Designing a nanobody against a Tomitella YbaB/EbfC protein

An arginine stands out from a helix of this target, a YbaB/EbfC DNA-binding family protein from Tomitella, with two more arginines close by and small hydrophobic side chains just beyond. All structures and binding outcomes here are predictions obtained by computation, not measurements.

Target sequence: MADQGMTVESGDGMAAAVESAWTQVERLRGCAEQMRAAVGTGSSADGSVEAEVDGLGMPAALRLHEEVRALRGPELGARVVEAFAAASHDLARRHRAVQVELGLA

Starting nanobody: EVKLVESGGGLVQPGGSLRLSCAASGSSSRLPIMGWYRQTPGKQRDLVADIASGGSTLYGDSVKGRFTISRDNTKNTVYLQMNSLKPEDTAVYYCYGLTVGGTDYWGQGTQVTVSS

In silico complex, binder last:
């Protein structure tokens, strides 16, 4: 019966596993913080409406340029939807870049 | 400052293929995200495909299964293989890059026309 396989390695192996898990948690927290801090921006195709979404994708700003005075309500509504959709796509691009930088994508 | 130079656009018959290339040059070394968008007059730019430096890809629904994006990180170059082209794929195709610092860059665009 051999009992000489019980080494510091099993204790070192557990310590290394805990340290690695903590490092991954820190990376995930850092990613989440940067993603929440990001802002997505976009505009309608004609440039008459600009929008921003926050890092959670919620509407954060809406800017209407002088050109909107010539639009009917349904047309203006369509431009607002275009602008927020563009802002959401911009946010998604920025989120993905953060994930790549932190080794998560 | 990063410059994106596209090539490979042109006229092709329905069912044909084209390969687009885009090389990034400038002071920036590696771009976390590179890809392609396309635009028809009066519409917003739509994602065609992008690829992360780690290799993960994302495709627009209308091109999935027909287009393949790839990149060569050593040349800082992204490629788009477009197969089974349809008239609906007619657009100006823009190379896109996002830097480590969060700045995005766009190429000048290359026309792709799919018609008989």
């Amino acid at each position: 019966m051999a009992d000489q396989g019980m080494t510091v390695e099993s204790g070192d192996g557990m310590a290394a596993a805990v340290e690695s898990a903590w490092t991954q948690v820190e990376r995930l927290r850092g990613c989440a913080e940067q993603m929440r801090a990001a802002v997505g921006t976009g505009s309608s195709a004609d440039g008459s409406v600009e929008a921003e979404v926050d890092g959670l994708g919620m509407p954060a700003a809406l800017r209407l340029h002088e050109e909107v005075r010539a639009l009917r309500g349904p047309e203006l509504g369509a431009r607002v939807v275009e602008a927020f959709a563009a802002a959401s796509h911009d946010l998604a691009r920025r989120h993905r870049a953060v994930q790549v930088e932190l080794g998560l994508a | 400052e990063v410059k994106l130079v596209e090539s490979g656009g042109g006229l092709v018959q329905p069912g044909g293929s084209l390969r687009l290339s885009c090389a990034a040059s400038g002071s920036s070394s590696r771009l976390p995200i590179m890809g392609w968008y396309r635009q028809t007059p009066g519409k917003q730019r739509d994602l065609v495909a992008d690829i992360a430096s780690g290799g993960s890809t994302l495709y627009g629904d209308s091109v999935k299964g027909r287009f393949t994006i790839s990149r060569d990180n050593t040349k800082n170059t992204v490629y788009l293989q477009m197969n089974s082209l349809k008239p609906e794929d007619t657009a100006v195709y823009y190379c896109y890059g996002l830097t480590v610092g969060g700045t995005d860059y766009w190429g000048q665009g290359t026309q792709v026309t799919v018609s008989s």

Numbering is sequential along each chain, not by an antibody scheme. The target's arginines are R93, R94 and R96. Every substitution is in the nanobody, and each round is compared with the baseline, the best design so far, which changes only when a round improves on it.

1. What does I33→D + S56→D, in CDR1 and CDR2, do? The calculation finds about no change. I33 packs on target R96 and A97, and S56 hydrogen-bonds to R96. The variant sits differently, with D33 hydrogen-bonding to target H89 and packing on R93, and the D56 backbone bonding to R93. Neither substitution can be judged alone.

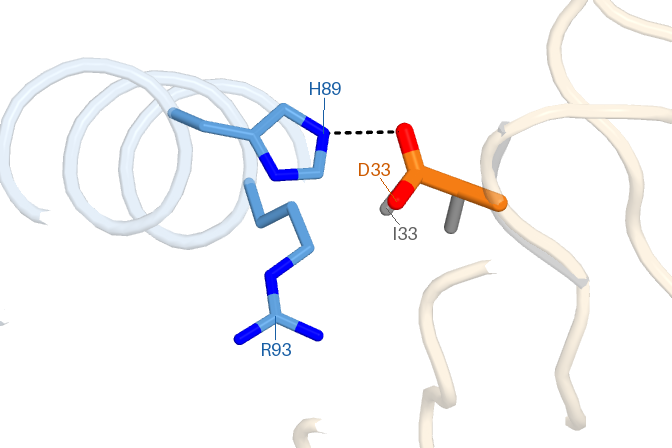
I33→D near target H89 and R93, with the old binder laid onto the new pose, the old side chain gray, the new one orange and target residues blue. In every panel, a dashed line is a polar contact in that particular model; the discussion ignores those that don't recur across predictions.

2. How does A52→Y in CDR2 fare? It is computed to be unfavorable. The alanine packs on target V100, whereas the tyrosine variant has no reliable pose. The space probably cannot take a large ring.

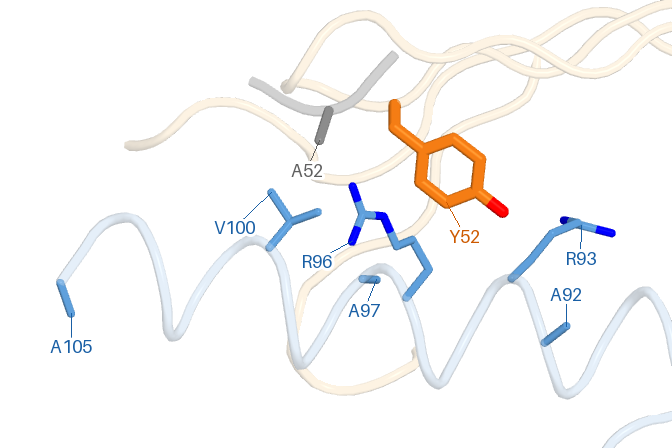
A52→Y with target R96, A97 and V100.

3. What follows from Y96→Q in CDR3? Predicted binding stays about level. The tyrosine packs on and hydrogen-bonds to target R93, which glutamine only grazes. New contacts may compensate: nanobody D104 forms a salt bridge with R93, and nanobody Q44 packs on target A45.

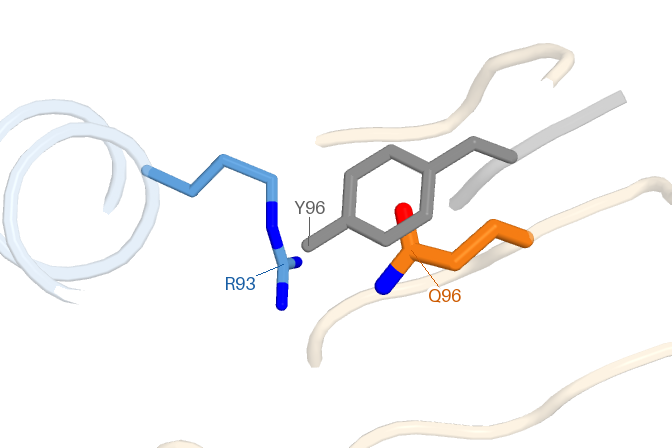
Y96→Q beside target R93.

4. What about L58→I + G102→N, in CDR2 and CDR3? The pair is computed to be roughly neutral. I58 packs on target R96, which leucine hardly reaches. N102 trades the glycine's backbone hydrogen bond to target R94 for a bond to the backbone of target V39. Their separate effects are unknown.

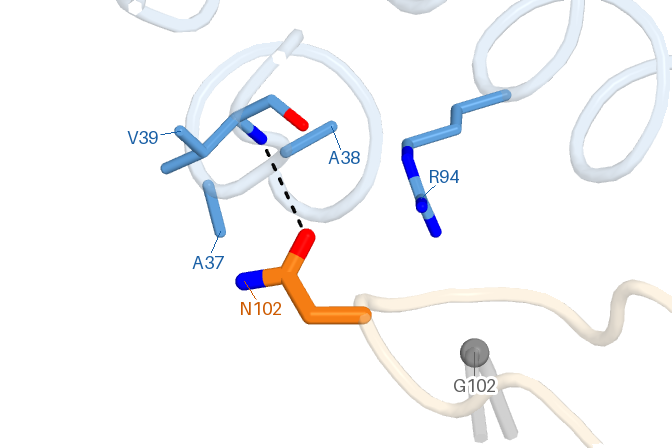
G102→N near target V39 and R94, with the old binder laid onto the new pose.

5. What is the effect of D104→H in CDR3? It is predicted to diminish binding. The aspartate forms a salt bridge with target R94, despite lying near the like-charged target D90. Histidine lacks that negative charge, and no dependable pose emerges.

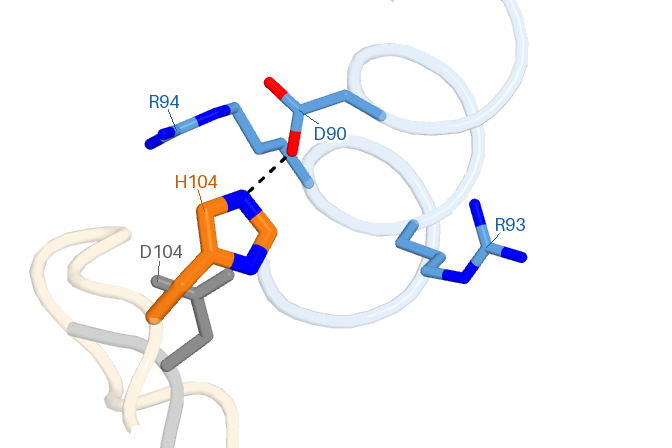
D104→H with target D90, R93 and R94.

6. And D104→S at the same position? This too is a predicted loss, with the pose uncertain. Since a small polar residue and a larger ring both fall short, the salt bridge to target R94 seems to outweigh any repulsion from D90.

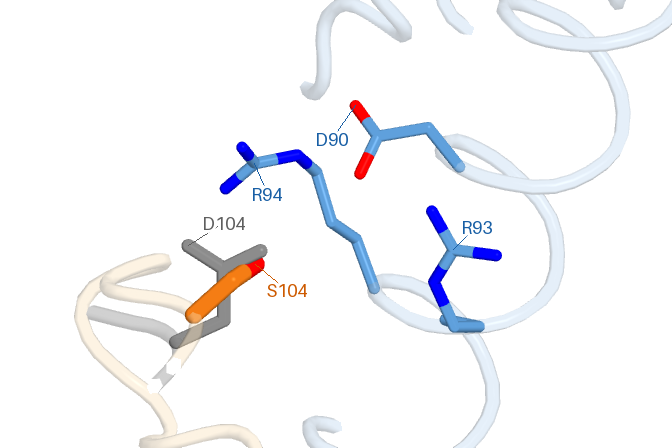
D104→S with target D90, R93 and R94.

7. What happens with S53→F in CDR2? It is favored by the calculation and enters the baseline. Both residues only brush target V100, although framework Q44 gains packing on target A45. The local contacts do not explain the result.

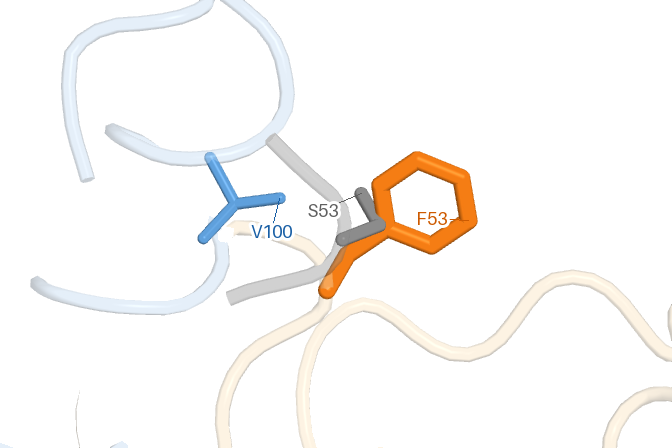
S53→F beside target V100.

8. How does D50→T in CDR2 compare? The calculation disfavors it. D50 forms a salt bridge with target R96 that neutral threonine cannot make, and the variant has no settled pose. The charge appears to help anchor the nanobody.

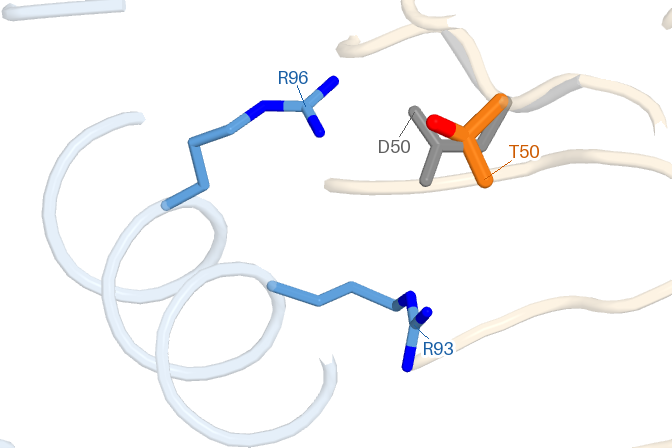
D50→T near target R93 and R96, with the variant laid onto the earlier pose.

9. What does G54→N in CDR2 bring? It brings a predicted gain and is carried forward. Glycine lies marginally against target A105, and asparagine just as lightly against target V100. These faint contacts leave the gain unexplained.

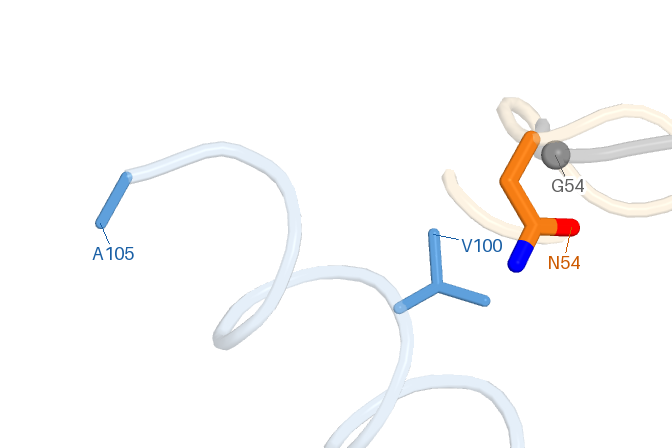
G54→N with target V100 and A105.

10. What comes of I33→K in CDR1? It is computed to be strongly unfavorable. The baseline's isoleucine packs on target R93, R96 and A97, while the lysine variant cannot be placed with confidence. Positive charge between arginines is the likely problem, since the round 1 variant with aspartate here held level, albeit in another pose.

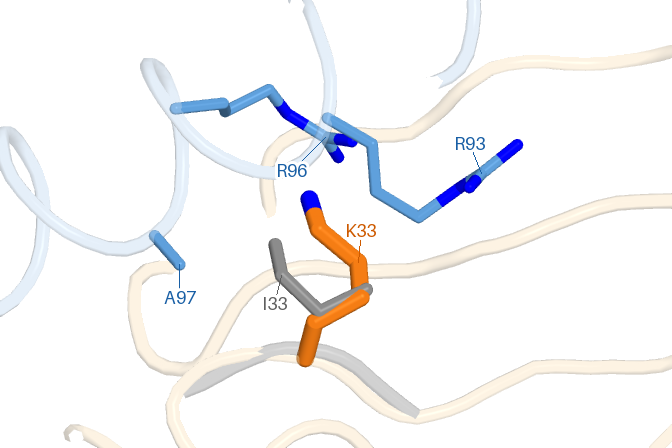
I33→K near target R93, R96 and A97, with the variant laid onto the earlier pose.

11. How is D50→R in CDR2 received? The predicted loss is large, and no reliable pose is found. The salt-bridge partner of target R96 becomes a bulky residue of like charge. Reversing the charge costs more than removing it with threonine, consistent with repulsion.

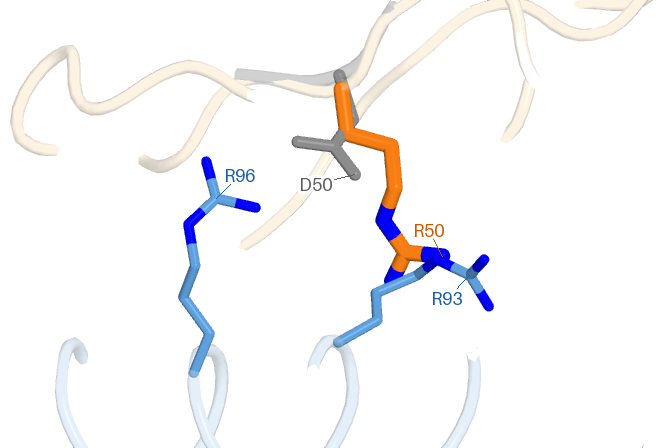
D50→R near target R93 and R96, with the variant laid onto the earlier pose.

12. What does G102→S do in CDR3? It is disfavored by the calculation. The glycine backbone hydrogen-bonds to target R94, which serine scarcely contacts. A side chain may disturb the loop geometry behind that bond. Asparagine also loses it in round 4, but comes with a new bond and a second substitution.

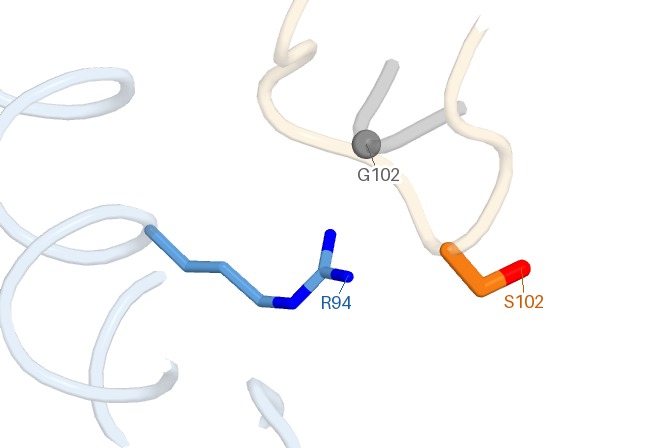
G102→S beside target R94.

13. How does V100→A in CDR3 turn out? It is predicted to boost binding and joins the baseline. Alanine keeps the valine's packing on target E101 and adds a backbone hydrogen bond to target Q34. The smaller side chain may let the loop settle more comfortably.

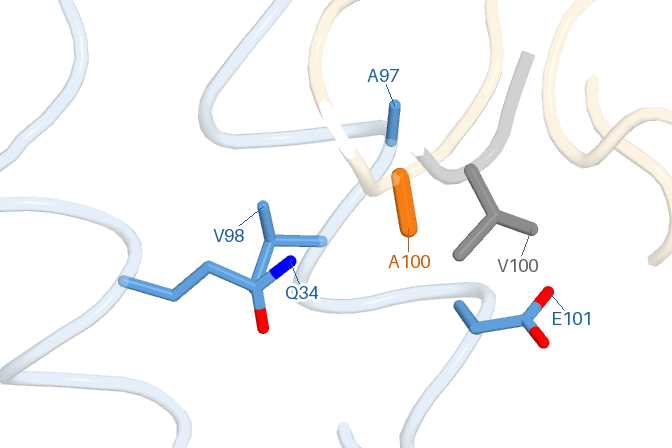
Nanobody V100→A with target Q34, A97, V98 and E101.

14. What is the result of L98→F in CDR3? The calculation strongly disfavors it. Leucine packs on target R93, R94 and A97, where the hydrocarbon stems of the arginines offer a nonpolar surface. Phenylalanine yields no trustworthy pose, suggesting that its ring does not fit.

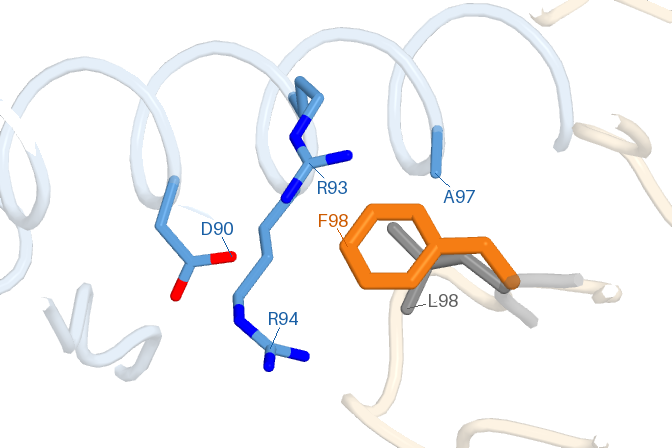
L98→F with target R93, R94 and A97.

15. And L98→I? It is computed to be unfavorable. Of leucine's three target partners, isoleucine keeps only R94. Nanobody Y96 gains a hydrogen bond to target R93, and A100 packs on target V98 but loses its bond to Q34. The two residues are the same size, so the position of the branch seems to matter.

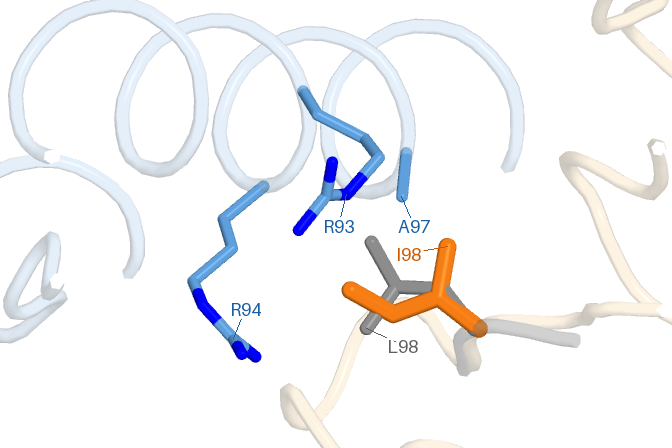
L98→I with target R93, R94 and A97.

16. What do L58→T + G101→N, in CDR2 and CDR3, do together? The pair is computed to be favorable, and both are kept. Threonine's hydroxyl can accept a hydrogen bond, and T58 makes one with target R96, which leucine only skims. Position 101 stays at the fringe of target Q34. The new bond is a plausible cause, but neither substitution is tested alone.

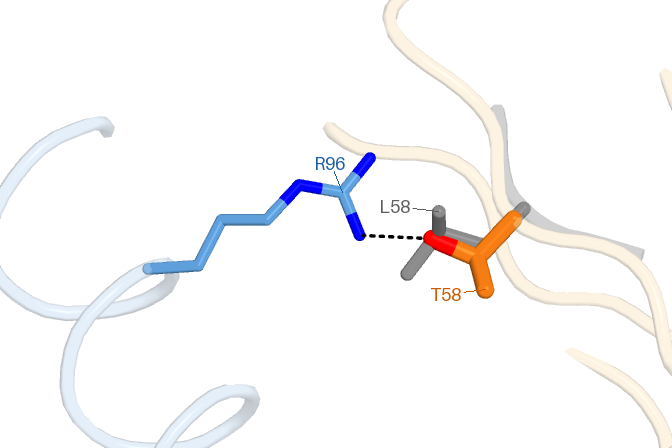
L58→T beside target R96.

17. Where does A100→I in CDR3 lead? The result is a predicted loss. Isoleucine retains the contacts with target Q34 and E101 and adds packing on V98. However, nanobody P32 loses its packing on target V100, and T58 its bond to R96. With valine also trailing alanine, bulk here seems to shift the nanobody at the expense of distant contacts.

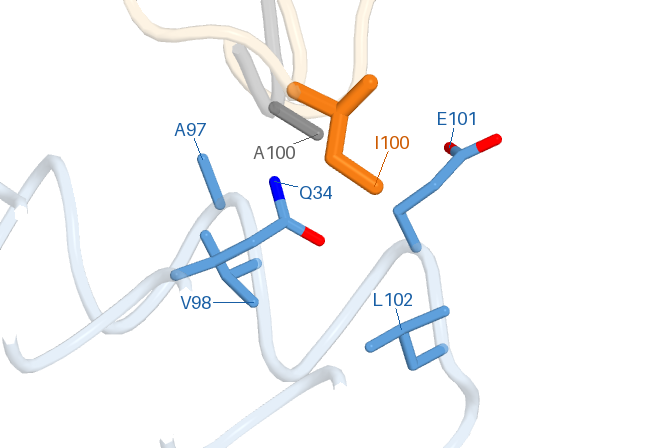
A100→I with target Q34, V98 and E101.

18. What about S56→G + Y96→R, in CDR2 and CDR3? The pair is predicted to diminish binding sharply. Position 56 loses its backbone hydrogen bond to target R96. In place of tyrosine's packing on target R93, the new arginine forms a salt bridge with target D90 but sits near the like-charged R93 and R94. Repulsion is plausible, though either substitution could contribute.

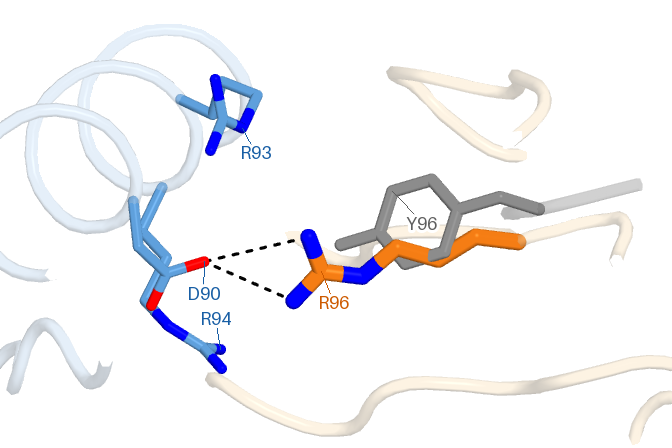
Nanobody Y96→R with target D90, R93 and R94.

19. What does L98→G in CDR3 do? It produces a large predicted loss. Leucine's packing on target R93, R94 and A97 vanishes, and glycine makes no lasting contact. Nanobody D50 loses a salt bridge with R93 while D104 gains one, and A100 picks up target V98. These shifts apparently cannot make up for the missing side chain.

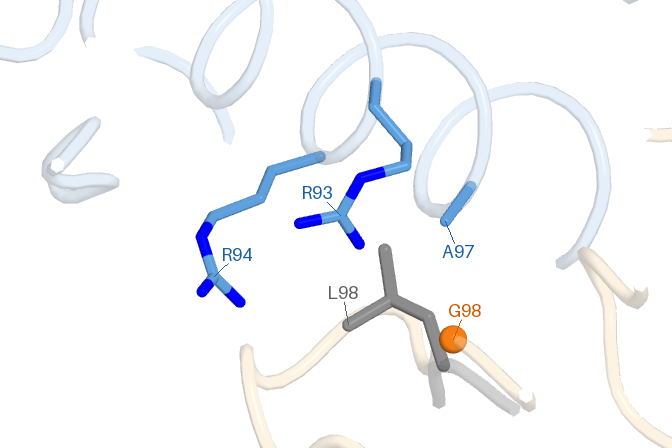
L98→G with target R93, R94 and A97.

The best design carries S53→F + G54→N + L58→T + V100→A + G101→N. It is predicted to bind far better than the start, with a confidently modelled interface.

Final nanobody: EVKLVESGGGLVQPGGSLRLSCAASGSSSRLPIMGWYRQTPGKQRDLVADIAFNGSTTYGDSVKGRFTISRDNTKNTVYLQMNSLKPEDTAVYYCYGLTANGTDYWGQGTQVTVSS

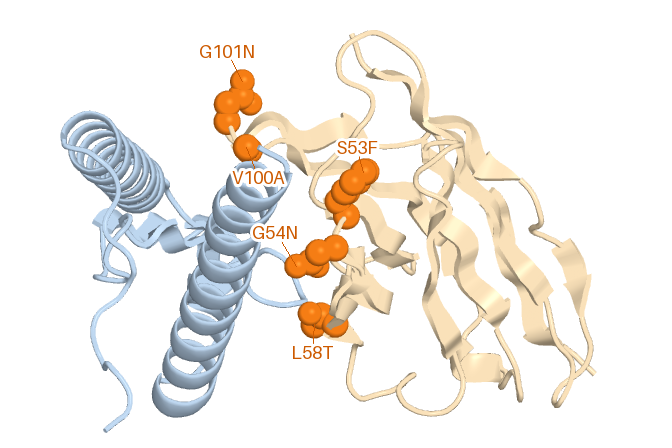
The final complex, with the target pale blue, the nanobody pale orange and side chains that differ from the start as orange spheres.

Against this target, the predictions favor acidic and polar partners for the arginines. Nanobody D50 pairs with target R93 and R96, and D104 with R94. Hydrogen bonds run from Y37 to R93, from T58 and the S56 backbone to R96, and from the G102 backbone to R94.

They also favor closely fitted hydrophobic side chains along the same helix. Leucine is preferred at nanobody position 98, with I33 and Y96 packing nearby, though glutamine is tolerated at 96. Further along, P32 meets target A97 and V100, and F53 packs on target L104 in the final model. Small residues suit nanobody positions 52 and 100, the latter contacting target Q34 and E101. Framework Q44 adds contacts with the target loop at A45 and G47.

The calculations disfavor positive charge facing the arginines, removal of either D50 or D104, serine at nanobody position 102, added bulk at 52 or 100, and every tested change to the size or shape of L98.